# A nanobody against a thioesterase domain-containing protein

The target is a thioesterase domain-containing protein from Pseudomonadota.

Target sequence, possibly a single domain: MNERLHKLQSSPYVSRMGVRFDDHGDELTAILPYDEWLIGNPLIPALHGGAIGAFMEITASAGLLAFTELAALPKPIDVAVDYLRPGKPQDVYARASITRQGSRVANVRVDAWQERRASPIASLHGHFLIKPIKSGD

Starting nanobody, numbered sequentially along the chain: QVQLVESGGGLVRTGGSLRLSCAASGSISSFYIVKWYRQAPGLQREWIATIFSNGSPYYASSVEGRFTGSRENEETVYLYLNNLEPEDTAVYYCEVIDYDGSVLYWGQGTQVTVSS

Folding the sequences together gives this model.
Amino acid sequence: MNERLHKLQSSPYVSRMGVRFDDHGDELTAILPYDEWLIGNPLIPALHGGAIGAFMEITASAGLLAFTELAALPKPIDVAVDYLRPGKPQDVYARASITRQGSRVANVRVDAWQERRASPIASLHGHFLIKPIKSGD
Amino acid sequence: QVQLVESGGGLVRTGGSLRLSCAASGSISSFYIVKWYRQAPGLQREWIATIFSNGSPYYASSVEGRFTGSRENEETVYLYLNNLEPEDTAVYYCEVIDYDGSVLYWGQGTQVTVSS
């Protein structure tokens, strides 16, 4: 786990949400701990879609930091979020996949789930501006 | 079907200690991330600890300094409860995320009762 991933986790925004990361083998797993303030629709109840979206964007940045040598935090260029089912009042898990990496832009997919990774509650697809640290640069 | 089994609860006096364990009842691919929760009567389930894949623990502020999590092996995790207070009285549950991302939930838990 590199310095920039630790810095991301310690940032006020990420810390306030309580997001944590586990880096093991070839996988980085993000955890959004459930809290009552994350409820967006109390009648169902369901987690706030914006919180799930923010969690997935954080996860995309974390994945890029974990799997790529970067000089700066990634910046979103554009993202699209598919909300597939309501989030239950439970923790949310996410993993990022780098679908393409150029010299300045990376394409990332994030799936968020609560019970099974294969049955996500939401998915994010996006382009992120990156600043790689190249060997010999 | 793999089941999670919590054990190690019991009745103790204030200031006492217990060791809880979370184990699989059968074969699993791996315990990747283990989480501990507790639920007191009439209250919502409260997260108290996470044991990450490398064995590192992370605690809720209400238990930090008193509770210590550790991983015994890929199928068993412990939670050491020290300096117990009556407010720690609850049913304690574990929850496991395996390496493939499946979340194993459980139903029974282990009762901890702290008398004054």

All structures and binding outcomes here are computed predictions, not measurements.

## The CDR1 and CDR3 loops

Problem: What follows from swapping Y to N at position 32, in the binder's CDR1?

Solution: A large predicted loss. Y32 hydrogen bonds to target D22 and T29 and rests against D22 and H24. With asparagine, the model cannot place the binder reliably. The starting design remains the baseline.

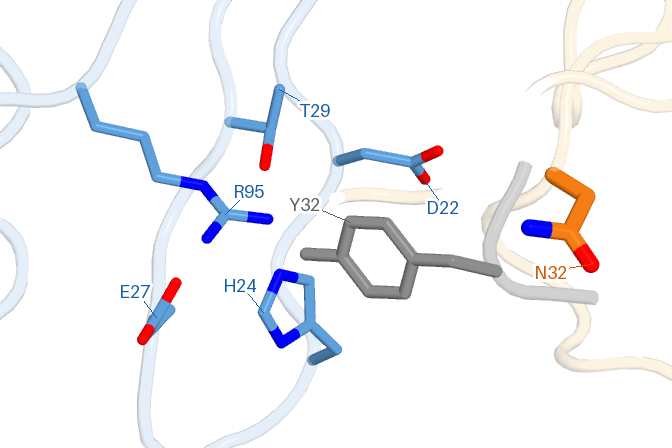
Y to N at position 32, with the old side chain gray, the new one orange, and target D22, H24, E27, T29 and R95 blue. Each close-up shows one of several predicted models, with close polar atoms joined by dashes; the text counts only contacts that most of the models share.

Problem: How does Y to S at position 32 fare alongside V to G at position 103, in CDR3?

Solution: Predicted binding is about level, and the baseline stays. V103 had touched target Y93, Q114 and E115, but neither new residue keeps a steady contact. The binder shifts and its Y99 settles against target T29 and Y93, which may compensate.

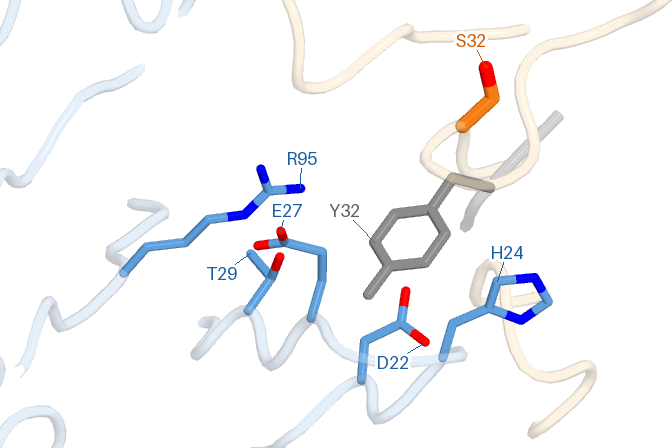
Y to S at position 32, near target D22, H24 and T29.

Problem: CDR3 takes D to E at position 98, G to L at position 101 and Y to H at position 105. What happens?

Solution: Binding is far less likely, by the model, and no dependable pose emerges. In the baseline, D98 grazes target R95, the G101 backbone hydrogen bonds to target W113, and Y105 engages target Q114 and E115. No single swap can be blamed.

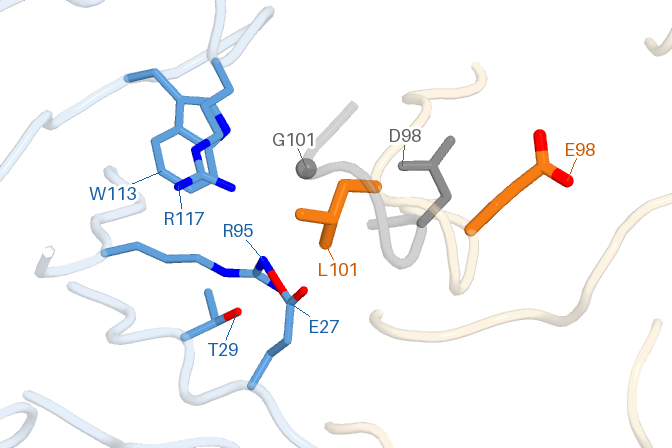
G to L at position 101 and D to E at position 98, near target R95, W113 and R117.

Problem: What about Y to K at position 32, beside the acidic target D22?

Solution: The predicted loss is large, with no convincing placement. An opposite charge apparently cannot replace the tyrosine's contacts. Those contacts do not explain why serine, in its paired swap, is tolerated.

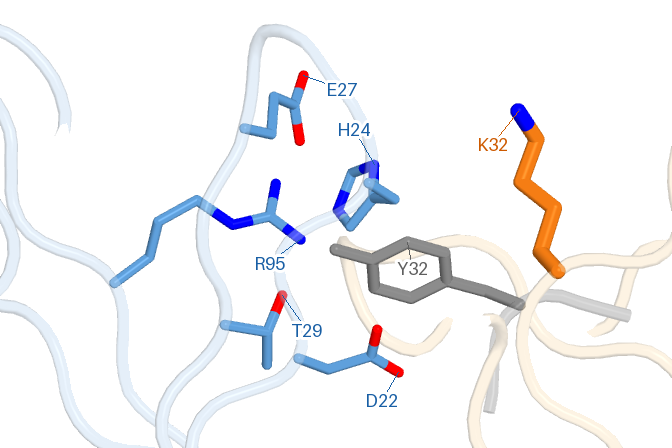
Y to K at position 32, near target D22, H24 and T29.

Problem: A design combines I to F at position 33, I to V at position 97 and V to A at position 103. How does it compare?

Solution: It is much less likely to bind, by the model, and its pose is uncertain. The original side chains cover target residues including T29, I31 and Y93. Enlarging one while shrinking the others may spoil that fit.

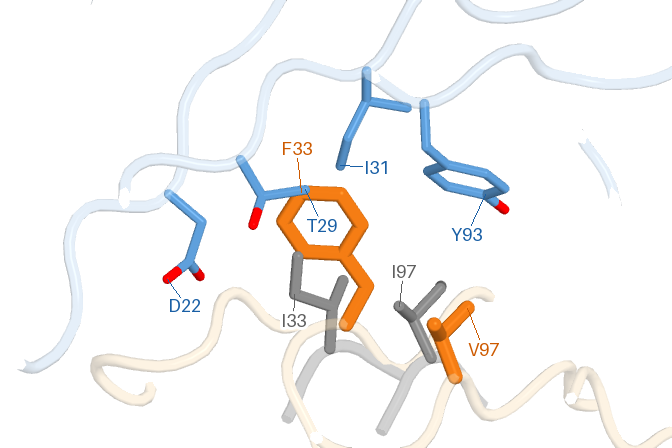
I to F at position 33 and I to V at position 97, overlaid on the earlier pose beside target D22, T29, I31 and Y93.

Problem: What does F to L at position 31, in CDR1, do?

Solution: It brings a predicted gain and becomes the baseline. Neither side chain touches the target steadily, so the effect is probably indirect. Binder Y99 gains a hydrogen bond to the target D26 backbone, while binder Y32 loses its bond to the target D22 backbone.

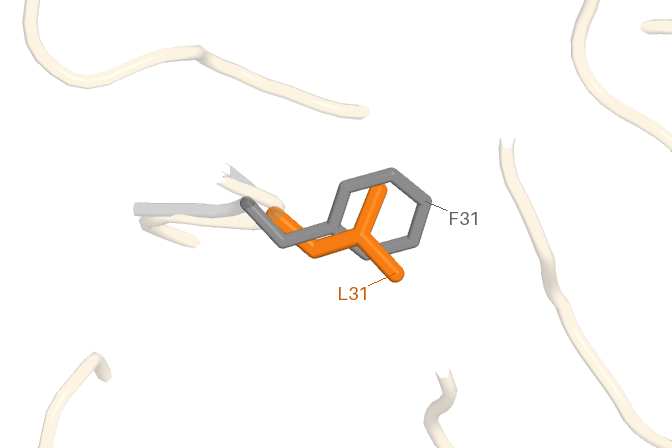
F to L at position 31, with no target residue near enough to show.

Problem: How do Y to N at position 32, I to V at position 97 and D to E at position 100 fare together?

Solution: The model predicts a large loss and finds no trustworthy pose. In the baseline, Y32 bonds to target D22 and T29, I97 meets target Y93, and D100 brushes target R95 and R117. N32 is a plausible culprit, given its earlier result alone.

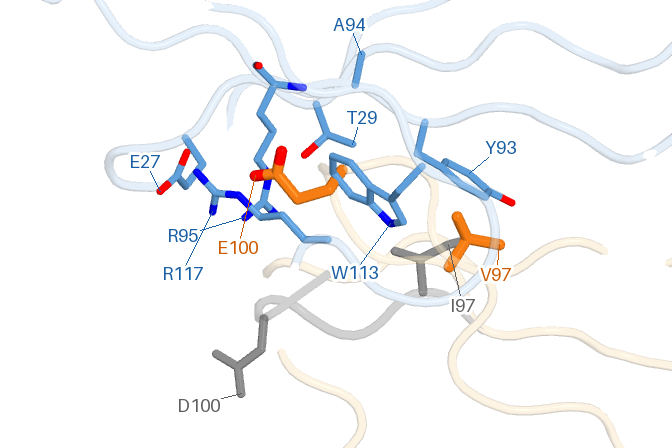
D to E at position 100 and I to V at position 97, overlaid on the earlier pose near target Y93, R95 and R117.

## CDR2 and the CDR3 tip

Problem: What comes of Y to F at position 58, Y to L at position 99 and G to T at position 101?

Solution: A large predicted loss, leaving the pose unresolved. Beforehand, Y58 in CDR2 lies against target R20, Y99 hydrogen bonds to the backbone of target H24 and D26, and G101 bonds to target W113. Leucine's side chain cannot form hydrogen bonds, which may contribute.

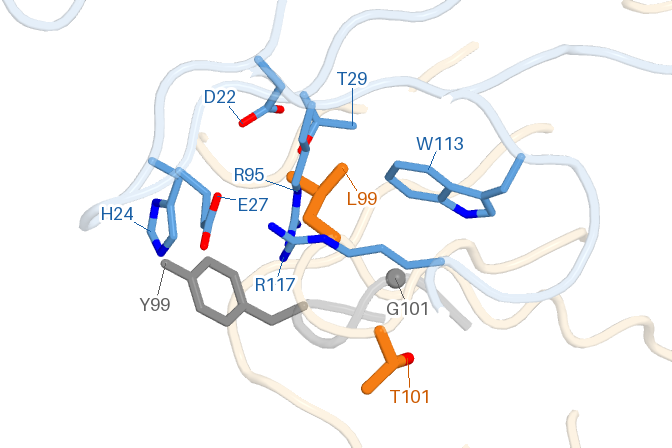
Y to L at position 99 and G to T at position 101, overlaid on the earlier pose near target H24, E27, R95 and W113.

Problem: Consider F to L at position 52, G to D at position 101 and S to G at position 102. What is the result?

Solution: This design is more likely to bind, by the model, and all three swaps carry forward. In CDR2, F52 lay against target R20 and D22, whereas L52 meets D22 and I31. D101 gives up the glycine's bond to target W113 and, like G102, only skims the target. The binder shifts, its N54 engaging target F21 and D22 as its Y32 releases D22 and H24. The credit cannot be divided among the swaps.

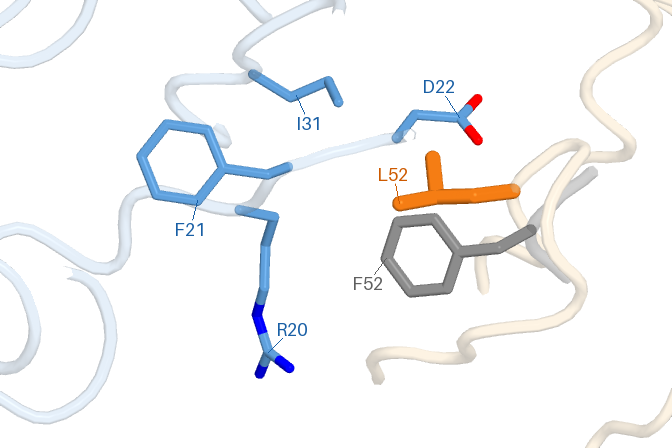
F to L at position 52, beside target R20, F21, D22 and I31.

Problem: How does the new baseline respond to L to R at position 52?

Solution: With a large predicted loss and no reliable pose. L52 sits against target D22 and I31. Arginine could pair with the aspartate, but may be too long and polar for a spot near target I31 and R20.

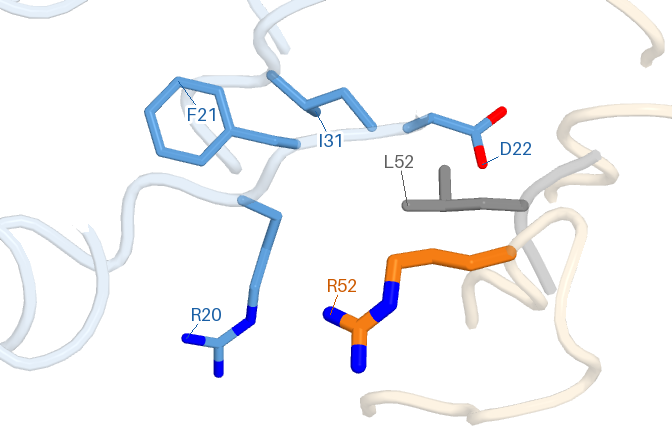
L to R at position 52, beside target R20, F21, D22 and I31.

Problem: What follows V to T at position 34, in CDR1, plus I to V at position 97, in CDR3?

Solution: A predicted gain, so both join the baseline. Position 34 has no steady target contact either way, and V97 drops a faint touch on target Y93. Elsewhere, binder K35 gains a hydrogen bond to Y93, and binder D100 a salt bridge to target R95. The pair may help its neighbours settle.

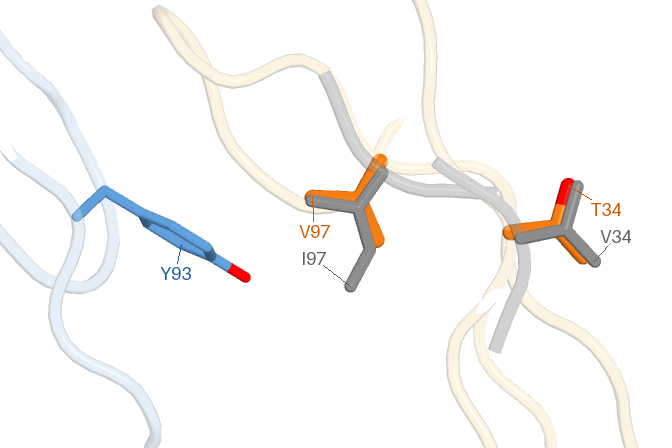
I to V at position 97 and V to T at position 34, with target Y93.

## Around binder positions 33 and 54

Problem: How does a design with I to E at position 33, S to G at position 56 and V to G at position 103 fare?

Solution: It is less likely to bind, by the model. I33 had rested on target Y93, but in a different pose E33 hydrogen bonds to target N107 and meets target H127. Positions 56 and 103 lack steady contacts before and after.

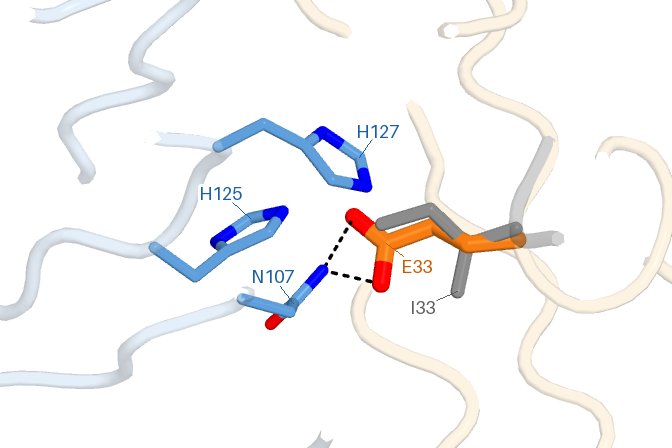
I to E at position 33, with the old binder overlaid on the new pose near target N107, H125 and H127.

Problem: And I to E at position 33 alone?

Solution: The prediction is essentially unchanged, and the baseline stands. E33 again leaves target Y93 for N107 and H127 in a different pose. The previous loss therefore seems to require one or both glycines.

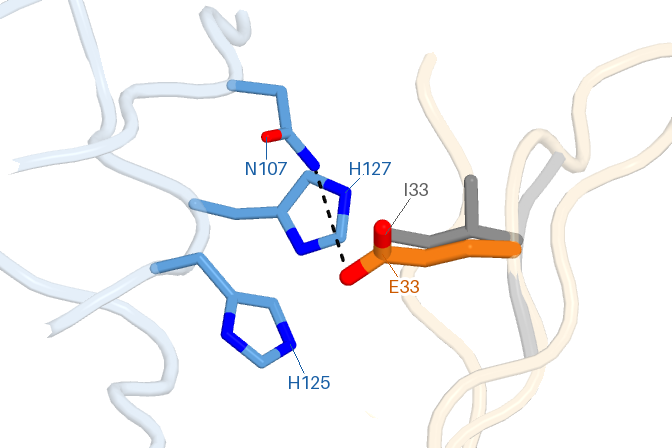
I to E at position 33 alone, with the old binder overlaid on the new pose near target N107, H125 and H127.

Problem: What is the effect of N to D at position 54, in CDR2?

Solution: A predicted loss. N54 hydrogen bonds to target D22, D23 and the F21 backbone. Aspartate has a similar shape, but lacks the amide donor and puts a negative charge near D22, which probably repels it. Binder P57 gains a backbone bond to target R20, while binder Y99 stops packing against target W113.

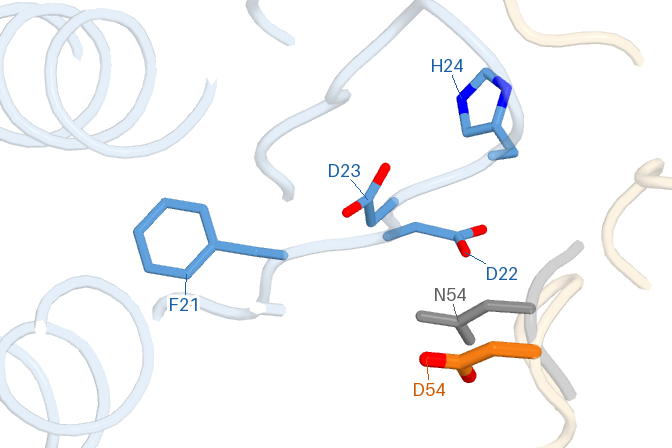
N to D at position 54, beside target F21, D22, D23 and H24.

Problem: What happens when I to E at position 33 accompanies L to S at position 104, in CDR3?

Solution: Predicted binding stays about the same, and neither swap is kept. E33 hydrogen bonds to target Y93 but lies near the like-charged target D91. Binder K35 loses its bond to Y93, and binder Y58 trades target P33 and D91 for Q9, so gains and costs may cancel. Position 104 makes no steady contact in either form.

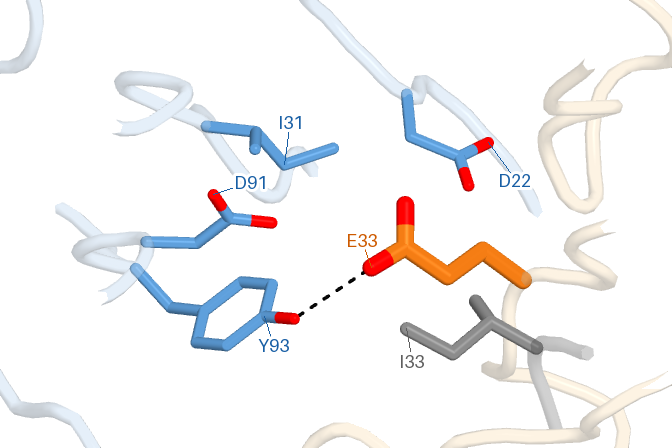
I to E at position 33, near target D22, I31, D91 and Y93.

Problem: What results from I to L at position 33, N to R at position 54 and D to E at position 100?

Solution: Binding becomes far less likely, by the model. L33 hardly reaches target Y93, and R54 keeps only its backbone bond to target D22. E100 retains the salt bridges to target R95 and R117, yet backbone pairing disappears between position 100 and R117, and between binder G102 and target E115. Matching charges apparently cannot make up for poorer fit.

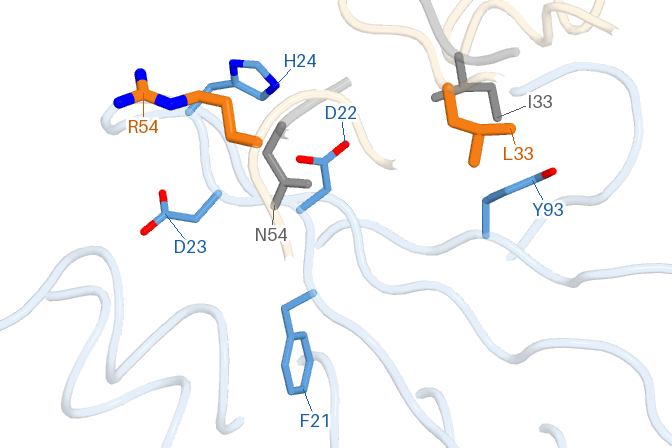
N to R at position 54 and I to L at position 33, with target F21, D22, D23, H24 and Y93.

Problem: How does I to E at position 33 fare with just V to G at position 103?

Solution: The predicted loss is large. E33 bonds to target Y93 close to the acidic D91. The binder shifts, taking L52 off target I31 and Y58 off target P33 and D91. Since E33 alone is neutral, G103 is implicated in this pairing. V103 has no steady target contact here, so glycine may act by loosening CDR3.

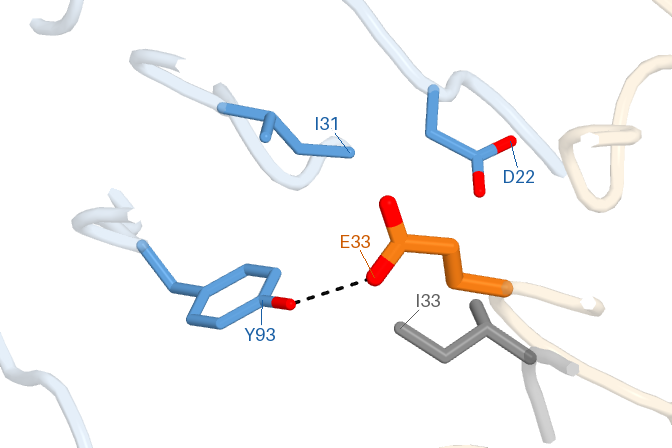
I to E at position 33, near target D22, I31 and Y93.

Problem: What do L to V at position 31 and N to Y at position 54 produce?

Solution: A predicted loss. V31 touches target H24, as L31 does in this baseline. Y54 leans on target D23 and H24 but gives up the hydrogen bonds to F21 and D23. Binder G55 gains a backbone bond to target D22, while binder S53 loses contacts with D22 and H24, perhaps displaced by the ring.

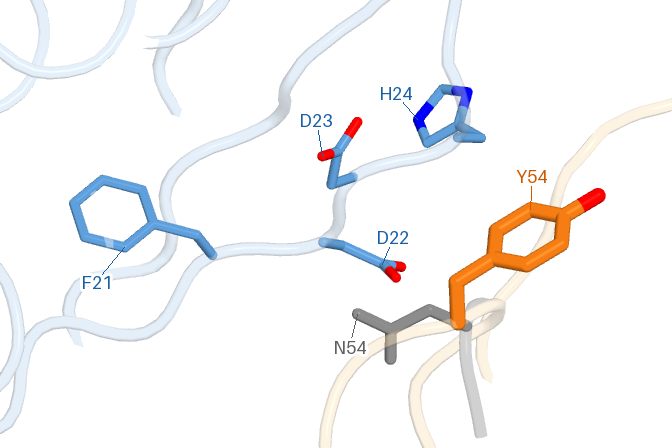
N to Y at position 54, beside target F21, D22, D23 and H24.

## The whole interface

The best design carries F to L at positions 31 and 52, V to T at position 34, I to V at position 97, G to D at position 101 and S to G at position 102. By the model, it is far more likely to bind than the start, and its interface is confidently placed.

Final sequence: QVQLVESGGGLVRTGGSLRLSCAASGSISSLYITKWYRQAPGLQREWIATILSNGSPYYASSVEGRFTGSRENEETVYLYLNNLEPEDTAVYYCEVVDYDDGVLYWGQGTQVTVSS

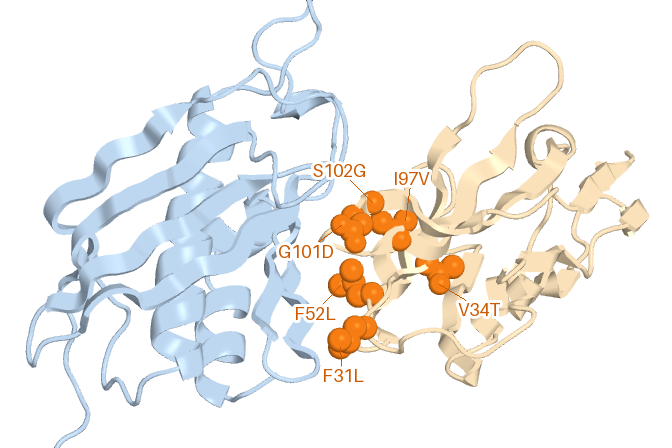
The final complex, with the target pale blue, the binder pale orange and side chains that differ from the start as orange spheres.

Along the target strand from F21 to H24, the predictions favor small, neutral hydrogen bonding residues, binder S53 and N54, beside a hydrophobic L52 that reaches target I31. Binder I33, K35 and Y58 supply packing, positive charge and a hydroxyl around target D91 and Y93. In CDR3, aromatic Y99 lies against target T29, Y93 and W113, acidic D100 pairs with target R95 and R117, and G102 bonds backbone to backbone with target E115.

The predictions disfavor arginine at binder position 52, charged or bulky residues at 54 and, in the starting pose, asparagine or lysine at 32. Glutamate at 33 is tolerated without gain, but is best not paired with glycine at 103. Modest swaps at positions with little direct contact are also worth trying, since they can bring predicted gains.